Engineer: The target is a DUF503 domain-containing protein from Thermotogota.

Target sequence: MNIGVVNLRVRLFGVRSLKEKRGILRRLMNDLRKKYNISISEVGAHDSKNFFEIGIAMVNTDKAFIEKVFDAIIDYLELYPGMEVEEAEREVW

Starting antibody Fv: VH: QVQLVQSGAEVKKPGASVKVSCKAFGYTFTSHAIHWVRQAPGQGLEWVGWINTFSGKTNYAQKFQGRVTMTRDTSISTAYMELSRLRSDDTAVYYCARLEHDELALDIWGQGTMVTVSS VL: DIQMTQSPSSVSASVGDRVTIACRASESVLADLNWYQQRPGKAPQLLIYAASSLQSGVPSRFSGSGSGTDFTLTINSLQPEDFATYYCQQALSSPSTFGGGTKLEIK

Predicted complex (target, then binder):
Amino acid sequence: MNIGVVNLRVRLFGVRSLKEKRGILRRLMNDLRKKYNISISEVGAHDSKNFFEIGIAMVNTDKAFIEKVFDAIIDYLELYPGMEVEEAEREVW
Amino acid sequence: QVQLVQSGAEVKKPGASVKVSCKAFGYTFTSHAIHWVRQAPGQGLEWVGWINTFSGKTNYAQKFQGRVTMTRDTSISTAYMELSRLRSDDTAVYYCARLEHDELALDIWGQGTMVTVSS
Amino acid sequence: DIQMTQSPSSVSASVGDRVTIACRASESVLADLNWYQQRPGKAPQLLIYAASSLQSGVPSRFSGSGSGTDFTLTINSLQPEDFATYYCQQALSSPSTFGGGTKLEIK
């Protein structure tokens, strides 16, 4: 059994209130959870409209698969208009 | 009517460069990434890369890294793909396609641009 | 890179037939699998996304199934406009990769 975690700091552009950010983030986390079958929560920058921080966890029998899914999630965010991944810190064991 | 309109066919010699344009109509250009996909005559589809039209960030297939540059001009809703140091096996139709982010699928395609590389 | 293998590479069928096209990934792509139709001389068109979701405007005779590594496109009651080449695409991992295509011809 392998366990992976990744912490992501994401910059948001064009977000005008914390309420708008929280709506975007709630939808995003729900979509990522369903699409990639991962555990996900907001873990920082709760009071910033310009950033969010998310923590993601996954288990699998294949380390390479965990790494592939984390790369896919980062790409998903990088493709998302008005988002930019600033920091990504991962550990798989 | 949502569409992507590409520049016309190009004939190039080996070693030259080509720049293909892809103009978006009927939607907010910066709301969707653009993917580039090519198809050699009688062959299947090959992914070249994508550009985030909002940020300008790019991701290229390793095969094209160092020879391809994708850019965009948001003021005219146009994406570009430039391929340098052309060789005969770069002869293909080059498509731009819009990513529908919620689907992770290419829902609107340009008509294609034939690039022929010959002496 | 994830390799996508389609079978058969070609199939001959008659109007009204049911056709099944297979796509196999070299490693799991979850449900991030799309299907495209390409008519001769035309750009590809999206048929199915997320393995089984039908794109808007696509006739209900098209359906997709599968997850992980094994996927199927089914066309029920073929129509004349369905004679084309079909491609699967995995959208999980960079680089995104396409199957080799399945050419559907009139018998």

Analyst: All structures and effects on binding discussed here are computed predictions, not measurements.

Engineer: Numbering sequentially along each chain, with HC for heavy and LC for light, the first step is LC L92I. How does it fare?

Analyst: It comes out behind the starting design in the prediction. In CDR-L3, Leu92 rests against target Tyr36, Lys68 and Ala72, whereas isoleucine keeps only Tyr36. Both are hydrophobic, so shape probably matters: isoleucine branches closer to the backbone. Leucine stays.

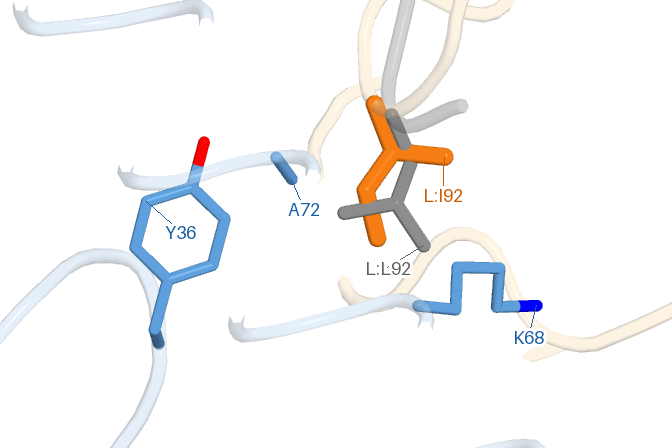
LC L92I near target Tyr36, Lys68 and Ala72, with the old side chain gray, the new one orange and target residues blue. Each close-up shows one of several predicted models, with close polar atoms joined by dashes; a bond that most other predictions lack is treated as absent in the text.

Engineer: What about HC S31F+H35I+W50M with LC D32Y?

Analyst: That is expected to be a much weaker binder. Originally, HC Trp50 lies against target Leu79 and LC Asp32 forms a salt bridge with target Lys35, while HC Ser31 and His35 make little or no contact. The variant cannot be placed reliably on the target, and no single substitution can be blamed.

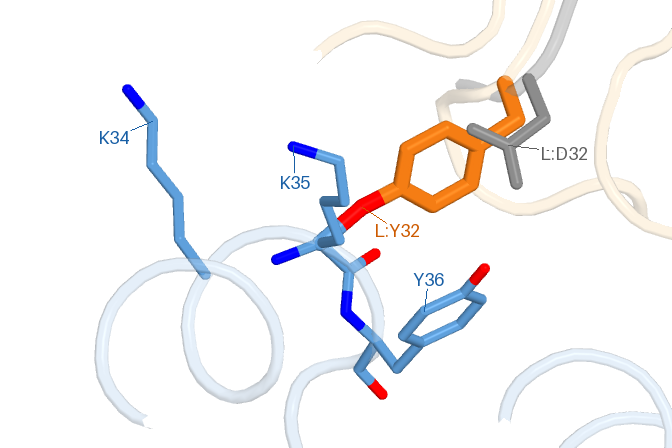
LC D32Y beside target Lys34, Lys35 and Tyr36.

Engineer: And HC A33W alone?

Analyst: It falls far behind in the prediction. Ala33 in CDR-H1 just grazes target Leu79, and with tryptophan no dependable binding arrangement emerges. The likely reading is that a large ring has no room there.

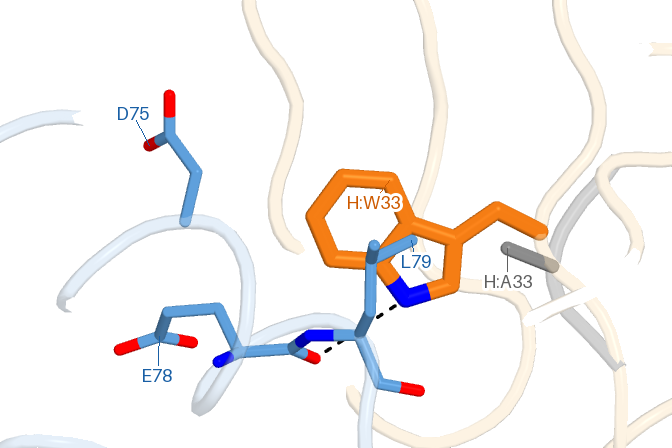
HC A33W with target Asp75, Glu78 and Leu79.

Engineer: What does HC N52L do?

Analyst: A much weaker binder is expected. Asn52 in CDR-H2 hydrogen-bonds to the backbone of target Glu78; leucine instead leans on target Leu79. HC Lys57 also stops packing against Glu78, although HC His101 gains a hydrogen bond to the target backbone at Tyr80. Leucine may fit this spot poorly, but the contacts alone don't explain so large a drop.

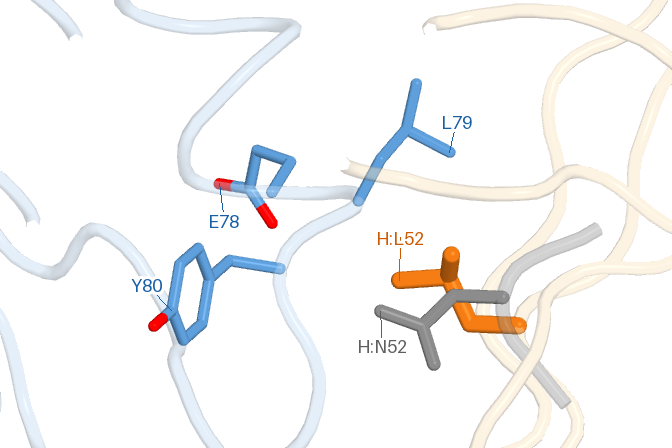
HC N52L near target Glu78, Leu79 and Tyr80.

Engineer: Next is HC H32Y+W50N+S55N with LC S94R.

Analyst: This comes out ahead in the prediction and becomes the best design so far. In CDR-L3, Arg94 turns serine's faint contact with target Asp75 into a salt bridge. HC Asn50 still meets target Leu79, HC Tyr32 skims target Pro81 as histidine did, and HC Asn55 newly brushes target Met83 and Glu84. HC Lys57 loses its packing against target Glu78. The new charge pair is a plausible contributor, but its effect is not isolated.

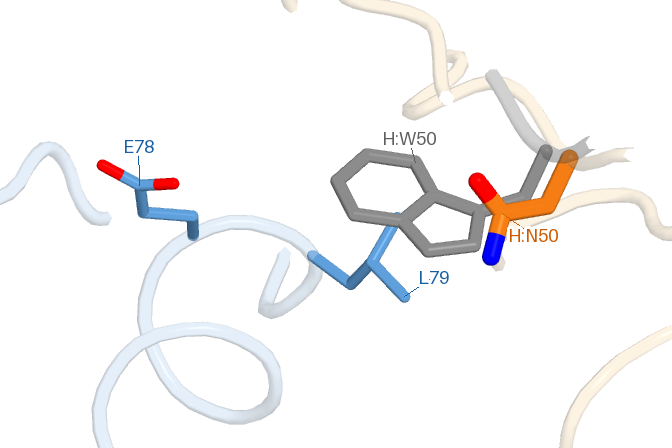
HC W50N beside target Glu78 and Leu79.

Engineer: From that design, how does HC F54S+H101Y with LC A91S+R94N do?

Analyst: The prediction puts it far behind, with no trustworthy placement. It removes the HC Phe54 ring from target Phe13, Pro81 and Gly82, and the LC Arg94 charge from target Asp75. It also replaces HC His101, which here hydrogen-bonds to the backbone of target Leu79. LC Ala91 has no stable contact to lose. Several of these changes could contribute.

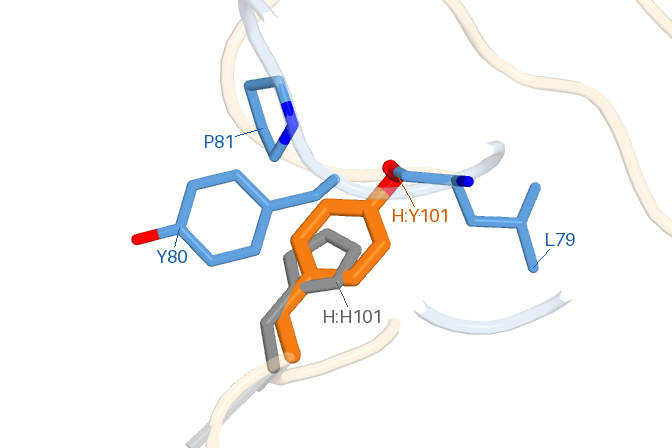
HC H101Y with target Leu79, Tyr80 and Pro81.

Engineer: How about HC D102I with LC E27S+D32K+L92I?

Analyst: It is expected to bind much more weakly, and its new contacts are uncertain. The substitutions remove salt bridges from HC Asp102 to target Arg27 and from LC Glu27 to target Lys68. They also put a positive LC Lys32 where target Lys35 could repel it, and repeat the unfavorable LC Ile92. Relieving the like-charge encounter between HC Asp102 and target Asp31 apparently cannot compensate.

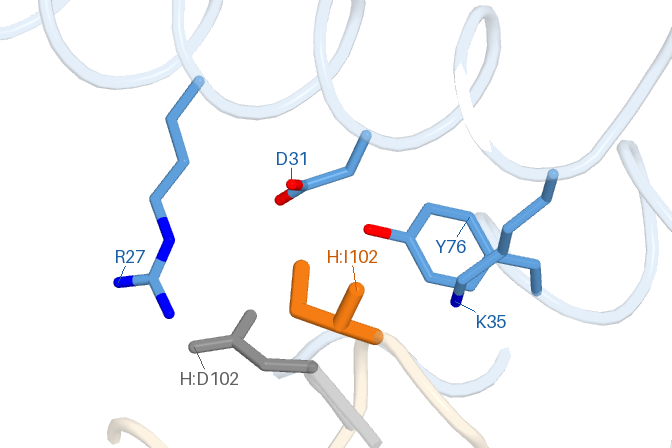
HC D102I among target Arg27, Asp31, Lys35 and Tyr76.

Engineer: What happens with HC F29L+H101Q?

Analyst: The pair comes out ahead in the prediction, and both are carried forward. In CDR-H3, His101 contacts target Leu79, Tyr80 and Pro81. Glutamine lies against target Tyr76 and Tyr80, moving the hydrogen bond from the backbone of Leu79 to that of Tyr76. Its flexible amide may suit this helix end. HC position 29 has no lasting target contact either way, though an indirect effect is possible.

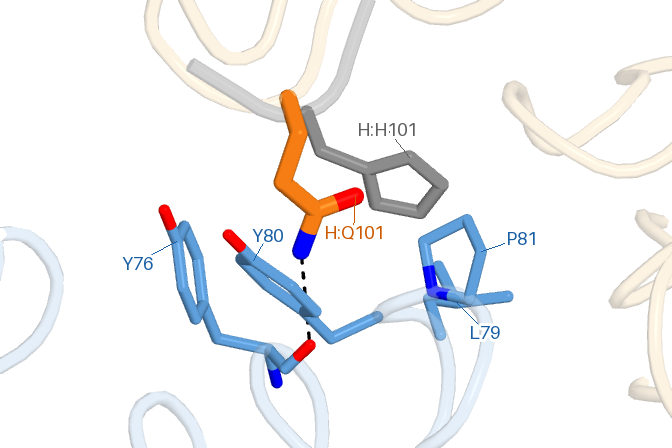
HC H101Q near target Tyr76, Leu79, Tyr80 and Pro81.

Engineer: And LC L92Q?

Analyst: It lands far behind the best design so far in the prediction, without a credible bound arrangement. Leucine's contacts with target Tyr36, Lys68 and Ala72 suggest a largely nonpolar patch, where a polar amide would be costly to bury.

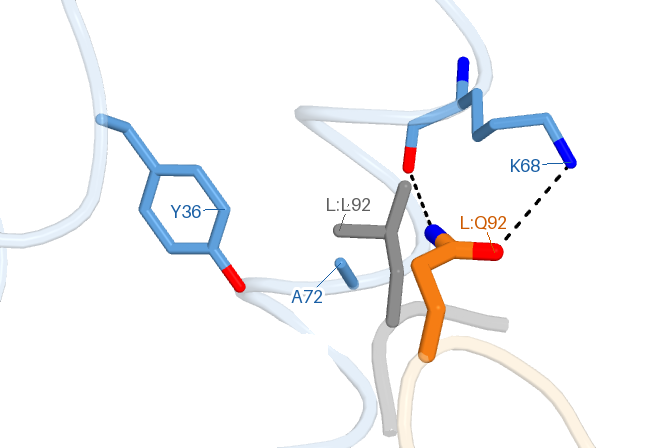
LC L92Q with target Tyr36, Lys68 and Ala72.

Engineer: What does LC D32L give?

Analyst: It is expected to be a stronger binder and becomes the best design so far. By this stage, Asp32 in CDR-L1 has lost its original salt bridge and only grazes target Tyr36. Leucine settles against both target Lys35 and Tyr36, probably using the lysine's hydrocarbon stretch and the aromatic ring as a hydrophobic surface.

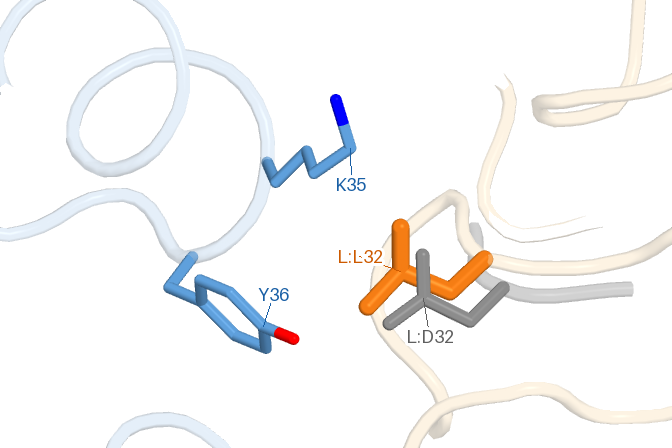
LC D32L beside target Lys35 and Tyr36.

Engineer: The next step is HC F54M+Q101R with LC E27R+R94Y.

Analyst: It comes out far behind in the prediction, and the antibody sits differently. HC Met54 loses phenylalanine's contacts, and the LC salt bridges to target Lys68 and Asp75 disappear. LC Arg27 ends up near the target's own Arg27, a like charge. HC Arg101 leaves target Tyr76 and Tyr80 for Phe13 and a salt bridge with Glu84, while LC Tyr94 reaches target Leu79 and Pro81. These seem poor replacements.

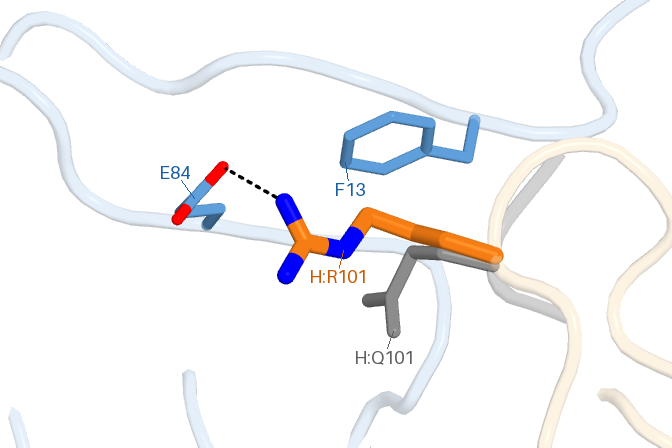
HC Q101R near target Phe13 and Glu84, with the old binder overlaid on the new pose.

Engineer: What about HC F54N+Q101Y+L104T with LC L32Y?

Analyst: Much weaker binding is expected, and no reliable complex emerges. HC Leu104 normally lies against target Lys35 and Tyr76, and both it and HC Phe54 become smaller and polar. Meanwhile, bulky tyrosines replace HC Gln101 and LC Leu32. Lost packing and crowding are both possible.

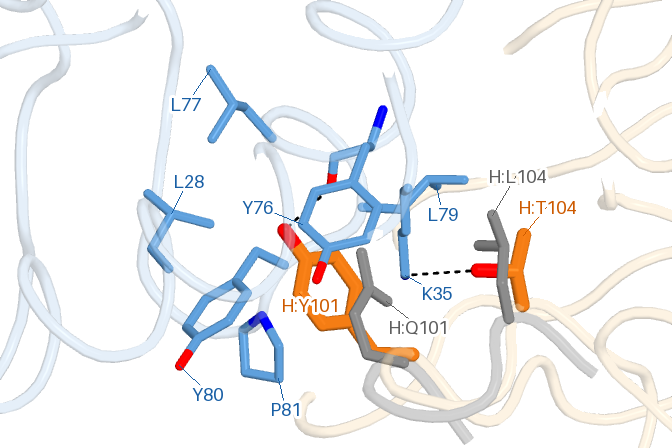
HC Q101Y+L104T with target residues including Lys35, Tyr76, Leu79 and Tyr80.

Engineer: How does HC S31G compare?

Analyst: It comes out about level in the prediction, so serine stays. Either residue at this CDR-H1 position only skims target Pro81, suggesting that the side chain contributes little.

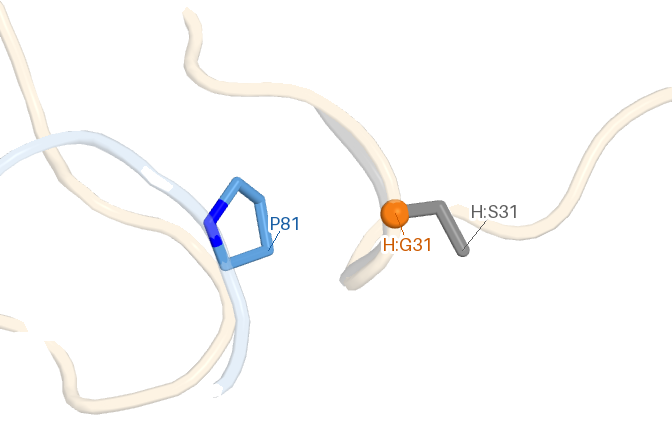
HC S31G beside target Pro81.

Engineer: And HC N52V with LC E27D?

Analyst: Predicted binding is essentially unchanged, and neither is kept. LC Asp27 preserves the salt bridge to target Lys68. HC Val52 loses the hydrogen bond to target Glu78 but stays against target Leu79, which gains contact with HC Gln101 and loses it with HC Asn50. That hydrogen bond therefore looks dispensable here; leucine's earlier penalty may reflect its size or its different neighbors.

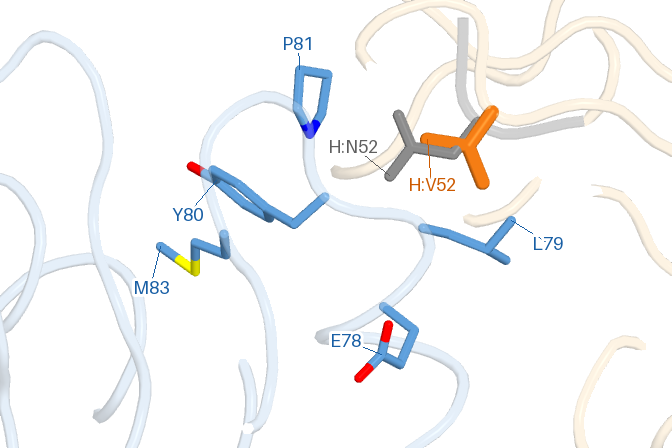
HC N52V with target Glu78, Leu79, Tyr80, Pro81 and Met83.

Engineer: What comes of HC F54E with LC R94S?

Analyst: This is expected to be a weaker binder. HC Glu54 keeps target Pro81 but loses Phe13 and Gly82, and LC Ser94 cannot form the salt bridge to target Asp75. HC Lys57 gains one with target Glu84, apparently too little to offset the losses.

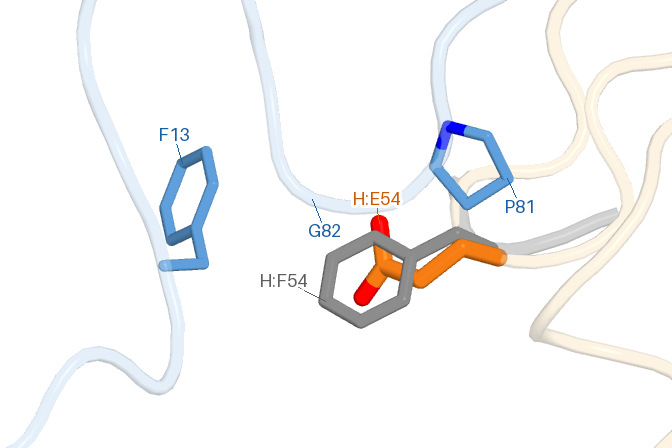
HC F54E near target Phe13, Pro81 and Gly82.

Engineer: How about HC Y32I+I51V+F54S with LC L30D?

Analyst: In the prediction it trails far behind. HC positions 32 and 51 have marginal contacts at most, but HC Ser54 gives up the patch around target Phe13. LC Asp30 keeps target Phe65 while losing Tyr36. LC Leu92 also leaves Tyr36, and LC Leu32 leaves target Lys35. Despite some new contacts elsewhere, polar residues seem to unsettle both hydrophobic patches.

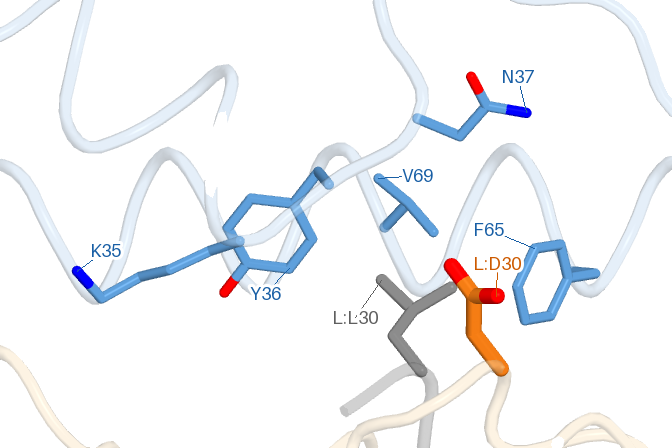
LC L30D among target Lys35, Tyr36, Asn37, Phe65 and Val69.

Engineer: What does HC Q101M do?

Analyst: It roughly ties with the best design so far in the prediction, so glutamine stays. Methionine keeps target Tyr76 and Tyr80, adds Leu79, and uses its own backbone to hydrogen-bond to target Lys35 and Tyr76. The backbone of LC Ser28 also bonds to target Lys68. A flexible chain of this size may matter more than the amide.

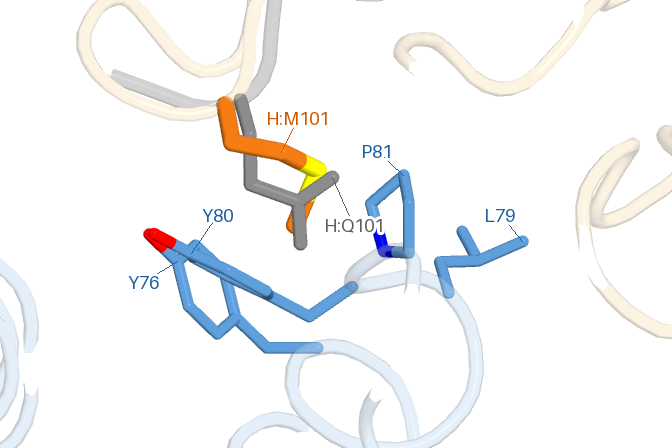
HC Q101M with target Tyr76, Leu79, Tyr80 and Pro81.

Engineer: And HC Q101Y with LC L30F+L32Y+L92E?

Analyst: It is expected to be a far weaker binder, with no convincing placement. The LC leucines around target Tyr36 give way to larger rings and a charge, while HC Tyr101 adds bulk near target Tyr76 and Tyr80. Burying LC Glu92 is a plausible problem, given glutamine's result there, but the effects cannot be separated.

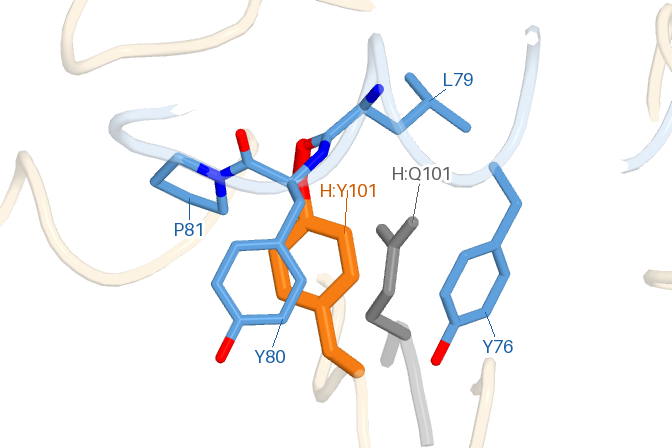
HC Q101Y near target Tyr76, Leu79, Tyr80 and Pro81.

Engineer: Which design is best overall?

Analyst: The one carrying HC F29L+H32Y+W50N+S55N+H101Q and LC D32L+S94R. It comes out far ahead of the start in the prediction, with a confidently modelled interface.

Final sequence: VH: QVQLVQSGAEVKKPGASVKVSCKAFGYTLTSYAIHWVRQAPGQGLEWVGNINTFNGKTNYAQKFQGRVTMTRDTSISTAYMELSRLRSDDTAVYYCARLEQDELALDIWGQGTMVTVSS VL: DIQMTQSPSSVSASVGDRVTIACRASESVLALLNWYQQRPGKAPQLLIYAASSLQSGVPSRFSGSGSGTDFTLTINSLQPEDFATYYCQQALSRPSTFGGGTKLEIK

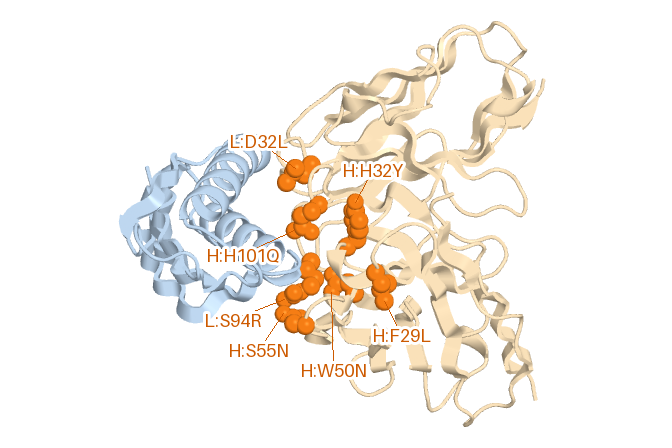
The final complex, with the target pale blue, the binder pale orange and side chains that differ from the start as orange spheres.

Engineer: What does this target want from a binder?

Analyst: The predictions favor leucines at LC 30, 32 and 92 around target Tyr36, with single substitutions supporting the latter two. Nearby, they favor an acid at LC 27 for target Lys68 and arginine at LC 94 for target Asp75, although that evidence comes from combined changes.

On HC, they favor a small residue at 33, asparagine or possibly valine at 52 beside target Leu79, and glutamine or methionine at 101 against target Tyr76 and Tyr80. The best design also keeps HC Phe54 over target Phe13, Pro81 and Gly82, and HC Leu104 against target Lys35 and Tyr76.

They disfavor tryptophan at HC 33, leucine at HC 52, and isoleucine or a polar residue at LC 92. Every combination that replaces HC Phe54 or puts tyrosine at HC 101 or LC 32 also comes out behind, so those substitutions warrant caution even though none is isolated.